Engineer: The target is a peptidase from Oricola, possibly a single domain of it: MHADSDRREREELNAARKRGDILALSEILDRLPGGIGDNVIEVEIDREHGRFLYEIYYLGADGRRREITVDARDASILERGDD

The starting nanobody, numbered sequentially along its chain, is: QVQLVESGGGSVQAGGSLRLSCAASGNIRSLYTLGWFRQAPGKEREGVAALLELLDRTYYADSVKGRFTVSLDNAKNTVYLQMNSLKPEDTALYYCAAGERLILRGFKDSELYDYWGQGTQVTVSA

This is the structural model for those sequences.
């Protein structure tokens, strides 16, 4: 269940952020390619292979909902796609 | 599971103030976004305000900006909506909502929220 995994991941995410293991989400949004950070609709947090990921949904220039997935440690882009 | 219970609704004259409360219980540590919606008679439910404590960000609908303030008391697990300078068009059933997603500019999209209260009525007379 998406909701249940997000709950546990939120607690672990907060601990990692306090330790400095990951960037604050605001810093990640500032690092995204131009136009994305200002147009974010919502963000889902996930954990894969021991890494925190942000799945960022945003409104593209064409009005379509788009997704970009980044590594929470440094905002490196792991995936881009349509929603 | 999360439960949300609103209180603080009532009747006031235009220009008055009310503070709504939303007490959260259950697995509240899973929540990233707290929001307020309202539904006036004969209208669609609309987003009013949202708070993301993790990002220290608040969002407001244009119709309430400058008059309403959303805040959180972590010790009481209670989110508030302070409503000042109330107008008759603010009359509505007000709902507290909570999301396990970080909801930013999408704060008005009710489908992004996972939990809902039963609502508290606010009535503003001319």
């Amino acid at each position: 269940m998406h909701a249940d995994s997000d709950r546990r991941e939120r607690e672990e995410l907060n601990a990692a952020r306090k330790r400095g293991d990951i960037l604050a989400l605001s810093e990640i949004l500032d690092r995204l390619p131009g136009g994305i950070g200002d147009n974010v609709i919502e963000v889902e947090i996930d954990r894969e292979h021991g890494r925190f990921l942000y799945e960022i949904y945003y409104l593209g220039a064409d009005g379509r909902r788009r997704e970009i997935t980044v590594d929470a440690r440094d905002a490196s882009i792991l995936e881009r796609g349509d929603d | 599971q999360v439960q949300l219970v609103e209180s603080g609704g009532g009747s006031v004259q235009a220009g008055g103030s009310l503070r709504l409360s939303c007490a959260a219980s259950g697995n509240i540590r899973s929540l990233y976004t707290l929001g307020w919606f309202r539904q006036a008679p004969g209208k669609e439910r609309e987003g009013v305000a949202a708070l993301l404590e993790l990002l220290d960000r608040t969002y407001y609908a244009d119709s309430v900006k400058g008059r309403f303030t959303v805040s959180l008391d972590n010790a009481k697990n209670t989110v508030y909506l302070q409503m000042n300078s109330l107008k008759p068009e603010d009359t509505a059933l007000y709902y507290c909502a909570a999301g396990e997603r970080l909801i930013l500019r999408g704060f008005k999209d009710s489908e992004l929220y996972d939990y809902w209260g039963q609502g508290t009525q606010v009535t503003v007379s001319a």

Analyst: Every structure and outcome here is a prediction, with no measured affinity behind it.

Engineer: What do N27Y in CDR1 and I103F and L104N in CDR3 do?

Analyst: The variant is inferior by the score, with no reliable pose. In the starting design, Asn27 rests on the target's Arg7, Ile103 hardly touches anything, and Leu104 packs against the target's Val40. Losing that hydrophobic contact may matter, but the replacements can't be separated.

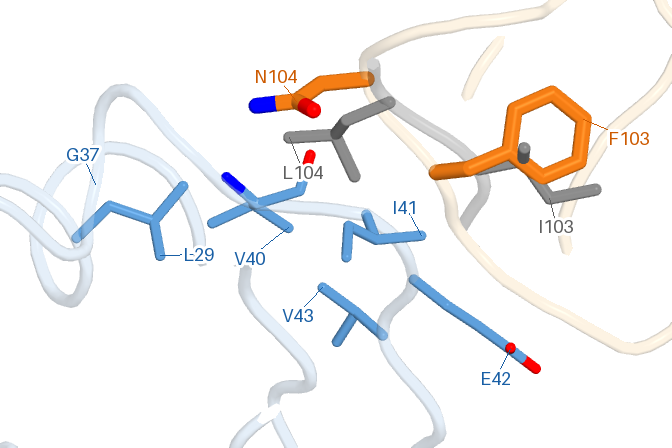
L104N and I103F near the target's Val40, Ile41 and Glu42, with old side chains gray, new ones orange and target residues blue. These views use one predicted model apiece and draw its polar contacts as dashes; the description keeps to bonds found in a majority of the models.

Engineer: How about S30D in CDR1, with R101N and I103S?

Analyst: That is also inferior by the score, and its placement is uncertain. Ser30 originally contacts the target's Arg7, while Arg101 forms salt bridges with its Glu42 and Glu44. Neutral asparagine cannot supply that charge pairing, a plausible cost.

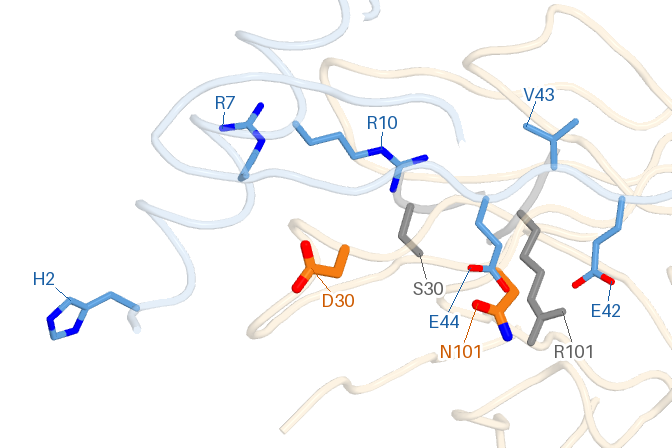
R101N and S30D with the target's Arg7, Arg10, Glu42 and Glu44.

Engineer: What follows from R29G and R105L?

Analyst: This pair is far superior by the score and gives the new working design. The binder's Arg29 lay against the target's Glu11, whereas glycine just grazes Asp6, Arg7 and Arg10. Leu105 gives up arginine's hydrogen bond to the target's Asp38, but packs on Asn39 and Val40 and extends the backbone bonding from Val40 to Ile41. CDR3 may fit that strand edge better, though either replacement could be responsible.

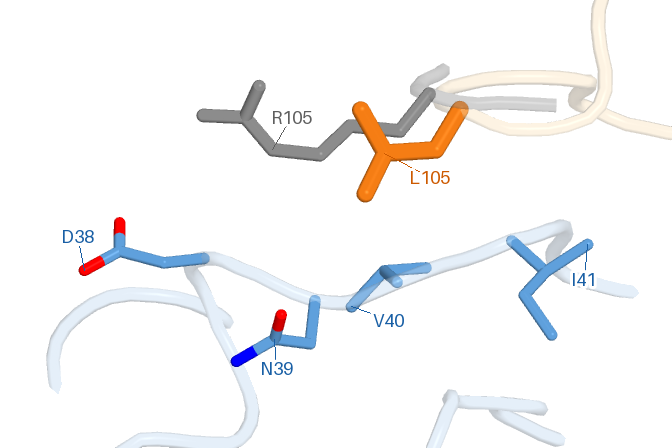
R105L beside target residues Asp38 through Ile41.

Engineer: And R101L, L102F and I103R, side by side in CDR3?

Analyst: By the score they are far inferior, and no dependable pose emerges. The Arg101 salt bridges cannot survive the change. Leu102 normally nestles against the target's Leu25, Val43 and Ile45, where a rigid aromatic ring might not fit.

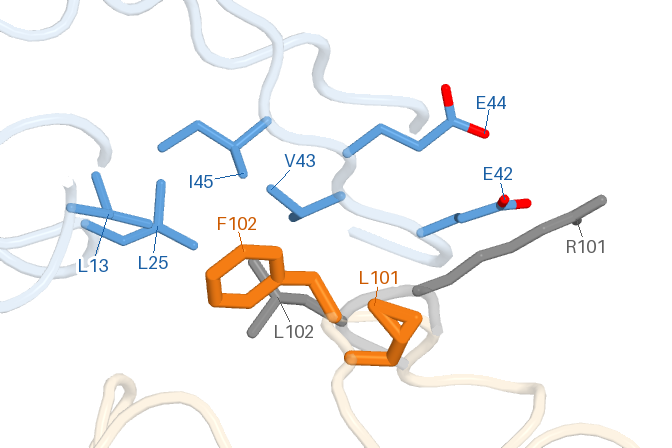
L102F and R101L with the target's Leu25 and Glu42 through Ile45.

Engineer: What does E53L do alone, in CDR2?

Analyst: It is superior by the score and joins the working design. Glu53 only brushed the target's Arg10, but leucine packs against it. CDR1 also gains hydrogen bonds, from the backbones of Ile28 and Gly29 to Arg10 and from Tyr32 to the target's Glu9. Arginine has a long hydrocarbon stem, and covering it seems more useful here than offering an opposite charge.

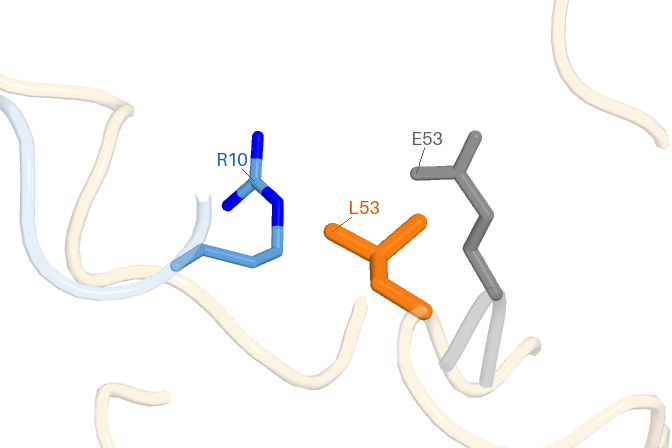
E53L next to the target's Arg10.

Engineer: How do R101Q and G106W fare?

Analyst: They come out far inferior by the score, without a trustworthy pose. Glutamine lacks the charge that pairs Arg101 with the target's Glu42 and Glu44. Gly106 bonds backbone to backbone with the target's Ile41, and tryptophan could obstruct that close approach.

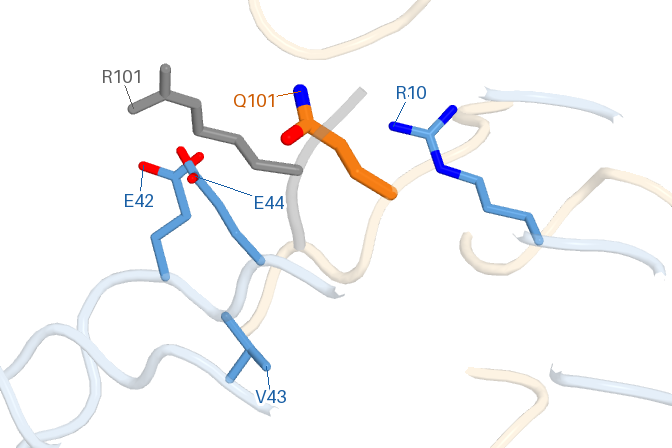
R101Q near the target's Glu42, Val43 and Glu44.

Engineer: What about L105T by itself?

Analyst: Threonine is inferior by the score. It still hydrogen-bonds to the target's Val40, but leucine's packing on Asn39 and Val40 disappears, along with the backbone bond to Ile41. A longer, nonpolar side chain appears to suit this spot.

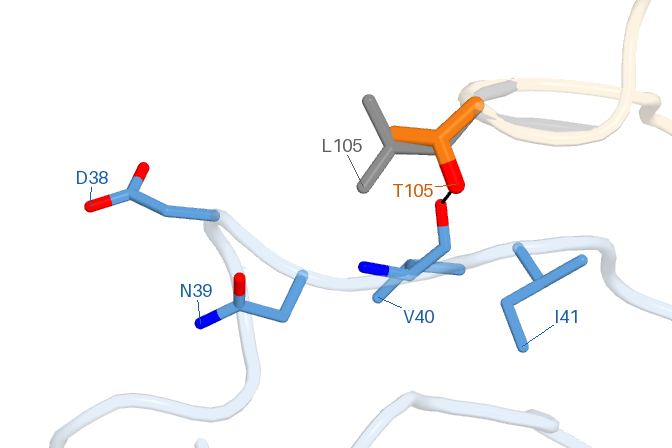
L105T alongside the target's Asn39, Val40 and Ile41.

Engineer: Take I28T, L55Q and L102I, one in each CDR.

Analyst: Together they are superior by the score, and all enter the working design. Thr28 keeps the backbone bond to the target's Arg10, and Gln55 keeps contact with Leu25 but leaves Ser26. Ile102 stops packing on Val43 while retaining its backbone bond there and its contacts with Leu25 and Ile45. The binder's Leu54 moves from Leu25 to Arg10 and Asn14, and its Leu104 gains Glu42. The benefit may come from that resettling, so no single replacement earns the credit.

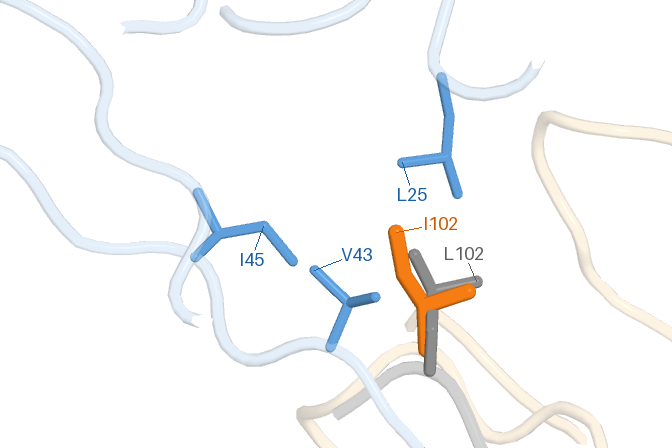
L102I among the target's Leu25, Val43 and Ile45.

Engineer: What happens with G29V and L104F?

Analyst: The result is far inferior by the score. Phe104 does reach further, adding the target's Leu25, Leu29 and Val43. However, the binder's Val29 leans on Arg7 and loses glycine's backbone bond to Arg10, while Tyr32 parts from Glu9. A side chain at position 29 may unseat CDR1, although the phenylalanine could also be at fault.

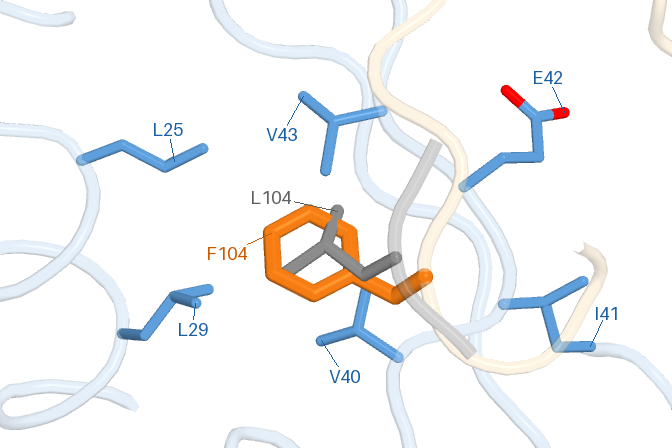
L104F with the target's Leu25, Leu29, Val40 and Val43.

Engineer: And Y32F, with L112Q in CDR3?

Analyst: The score puts that variant down as inferior. Phe32 preserves tyrosine's packing on the target's Glu9, Arg10, Leu13 and Ile45, but has no hydroxyl to bond with Glu9. Gln112 only skims Glu42, which leucine packed against. Either loss could account for the decline.

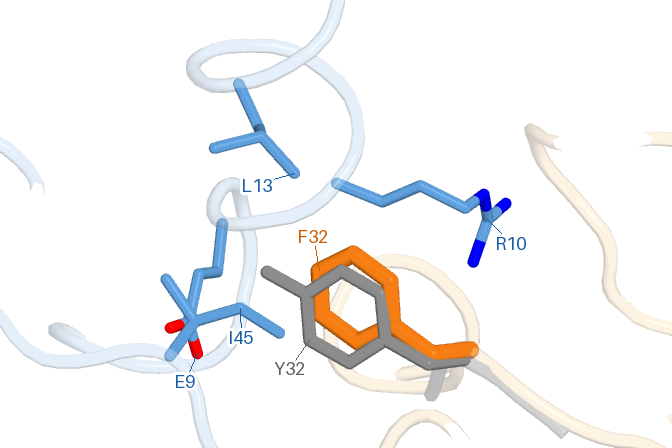
Y32F against the target's Glu9, Arg10, Leu13 and Ile45.

Engineer: What if I102L restores the original leucine, along with L112D?

Analyst: That is far inferior by the score, and the pose shifts. Leu102 trades the target's Ile45 for packing on Val43 and loses its backbone bond there. Asp112 makes no lasting contact, and CDR1 rearranges its bonds around Arg10. Since earlier working designs accommodate Leu102, repulsion between Asp112 and the target's Glu42 is a reasonable, unproven suspect.

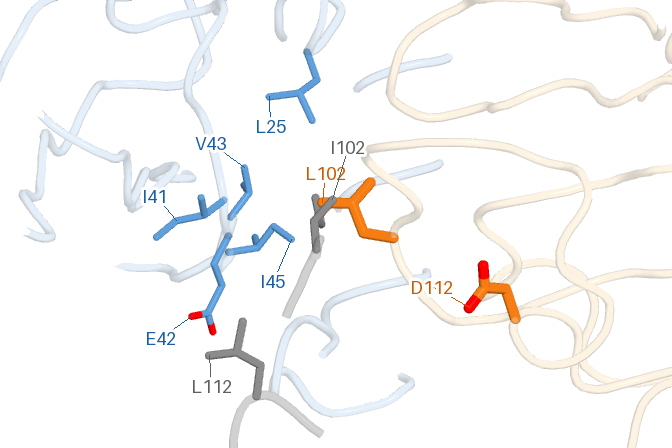
I102L and L112D with the target's Leu25, Glu42, Val43 and Ile45.

Engineer: Where do G29F and L105A land?

Analyst: They are far inferior by the score. Phe29 spreads over the target's Asp6, Arg7 and Arg10 and still bonds to Arg10, yet Tyr32 separates from Glu9, as it does with valine at 29. Ala105 loses the packing on Asn39 and Val40 and the bond to Ile41, much like threonine. Both loops probably suffer.

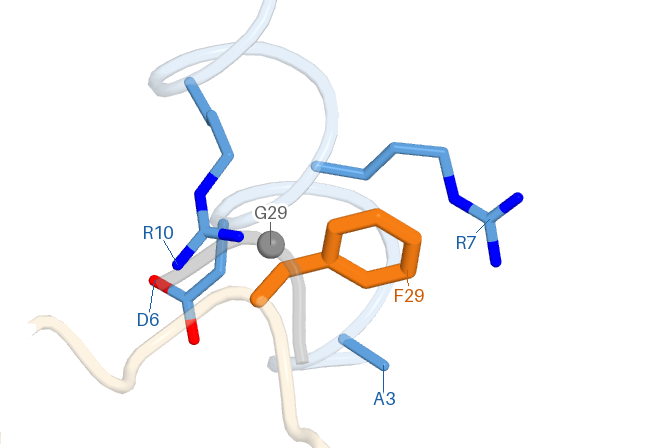
G29F beside the target's Asp6, Arg7 and Arg10.

Engineer: How does CDR3 take R101E, I103L and L104P?

Analyst: This set is far inferior by the score, leaving no credible pose. Glu101 would place a negative charge by the target's Glu42 and Glu44. Proline lacks an amide hydrogen and restricts the backbone, so it could disrupt the pairing Leu104 makes with the target's Ile41.

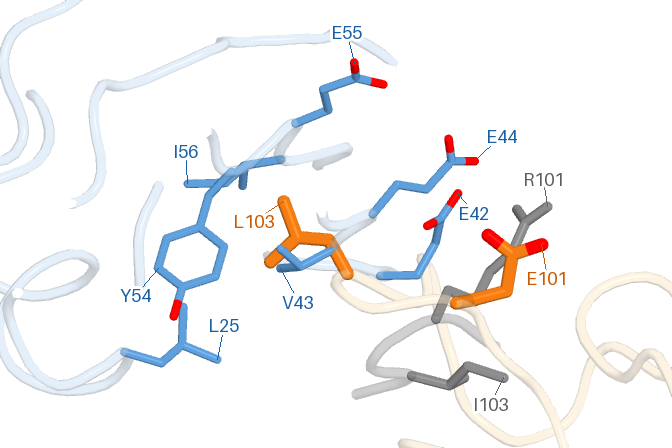
R101E and I103L, laid onto the working design's pose, near the target's Glu42, Val43 and Glu44.

Engineer: What comes of L31A and Y32E in CDR1?

Analyst: By the score, the pair is inferior. Glu32 forms salt bridges with the target's Arg10 and Arg17, but gives up tyrosine's contacts with Glu9, Leu13 and Ile45. Positions 28, 29 and 31 lose their backbone bonds to Arg10, though Ser30 gains one. The new charge pairing apparently fails to repay those losses.

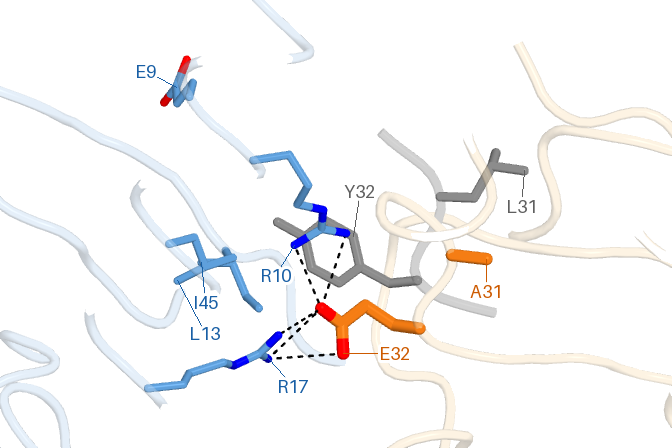
Y32E and L31A with the target's Glu9, Arg10, Leu13 and Arg17.

Engineer: And L104I with G106I?

Analyst: They prove far inferior by the score, and the binder cannot be placed with confidence. Leu104 and Gly106 both bond to the backbone of the target's Ile41. Isoleucine branches close to the backbone and may crowd that pairing, especially where it replaces glycine.

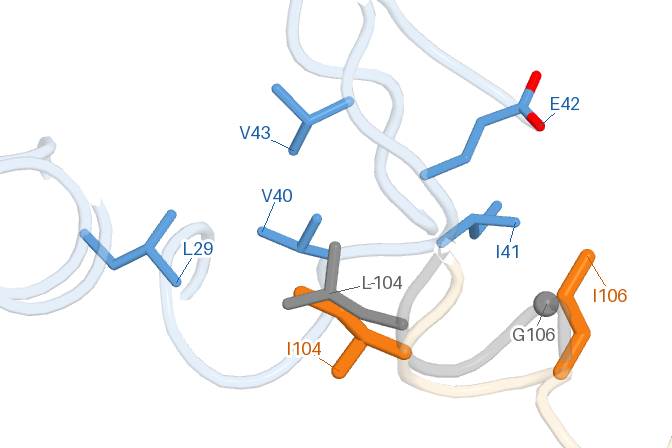
L104I and G106I around the target's Val40, Ile41 and Glu42.

Engineer: What about L53I, I102V and L105F?

Analyst: The combination is far inferior by the score. Ile53 still packs on the target's Arg10, but the shorter Val102 no longer packs on Leu25 or Ile45. Phe105 packs on Asp38 and Asn39 instead of Asn39 and Val40, and loses the Ile41 bond. Tyr32's bond to Glu9 goes too. Size and shape seem to matter even among hydrophobic residues.

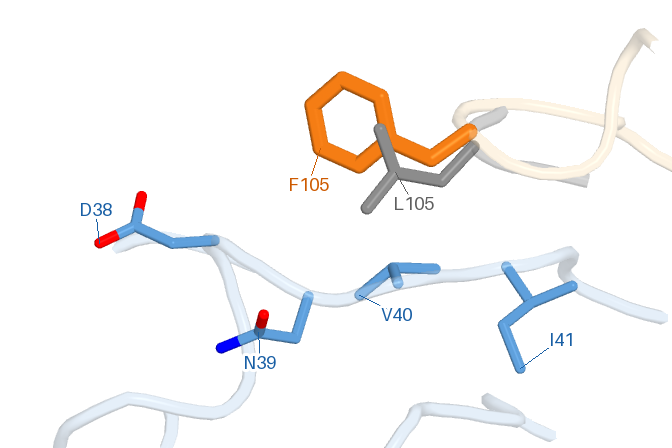
L105F near the target's Asp38, Asn39 and Val40.

Engineer: What does L105P do alone?

Analyst: Proline is far inferior by the score and yields no convincing pose. Leu105 bonds through its backbone to the target's Val40 and Ile41. Proline's ring probably breaks that pairing, besides removing leucine's packing.

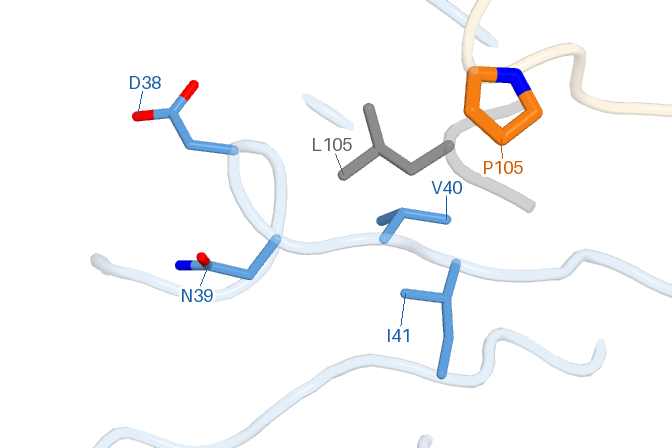
L105P by the target's Asn39, Val40 and Ile41.

Engineer: And N27G?

Analyst: It is about level by the score, so the working design keeps asparagine. Asn27 packs on the target's Asp6 and Arg7 and bonds to the Arg7 backbone, whereas glycine makes no persistent contact. Those interactions evidently contribute little.

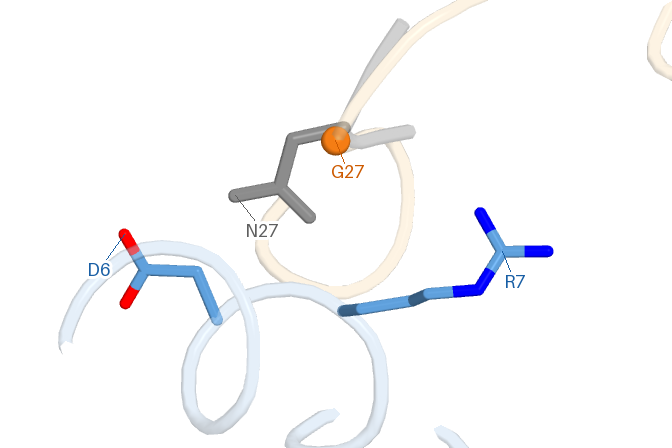
N27G next to the target's Asp6 and Arg7.

Engineer: Which design is best overall?

Analyst: The working design, carrying I28T, R29G, E53L, L55Q, L102I and R105L. It is far superior to the start by the score, and its interface is confidently predicted. Its sequence is: QVQLVESGGGSVQAGGSLRLSCAASGNTGSLYTLGWFRQAPGKEREGVAALLLLQDRTYYADSVKGRFTVSLDNAKNTVYLQMNSLKPEDTALYYCAAGERIILLGFKDSELYDYWGQGTQVTVSA

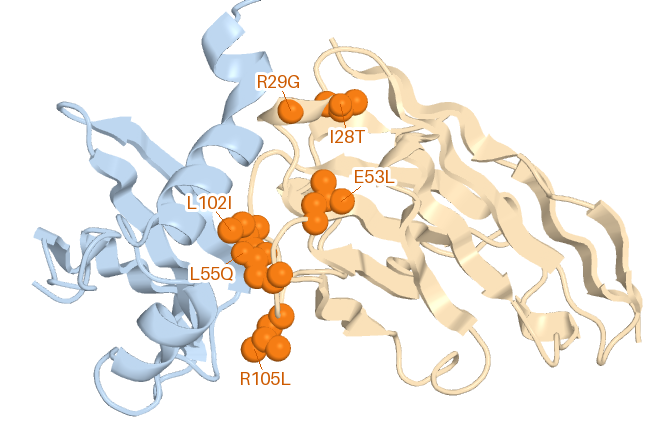
The final complex, with the target pale blue, the binder pale orange and side chains that differ from the start as orange spheres.

Engineer: What does this target want from a binder?

Analyst: The predictions favor a CDR3 whose backbone pairs with the target's Val40, Ile41 and Val43. On the binder, that goes with isoleucine or leucine at 102, leucine at 104 and 105, and glycine at 106. They also favor Arg101 facing the target's Glu42 and Glu44, with Leu112 against Glu42.

At the target's helix, they favor Leu53 packed on Arg10, Gly29 letting the CDR1 backbone approach it, and Tyr32 combining ring packing with a hydrogen bond to Glu9. The binder's Asn27 looks dispensable.

They disfavor proline in the paired stretch, bulk at 29 or 106, a short side chain at 105, loss of the positive charge at 101, and acidic residues at 32 or 112. The evidence is clearest for positions 53 and 105, where replacements are tested alone; most other preferences are inferred from combinations.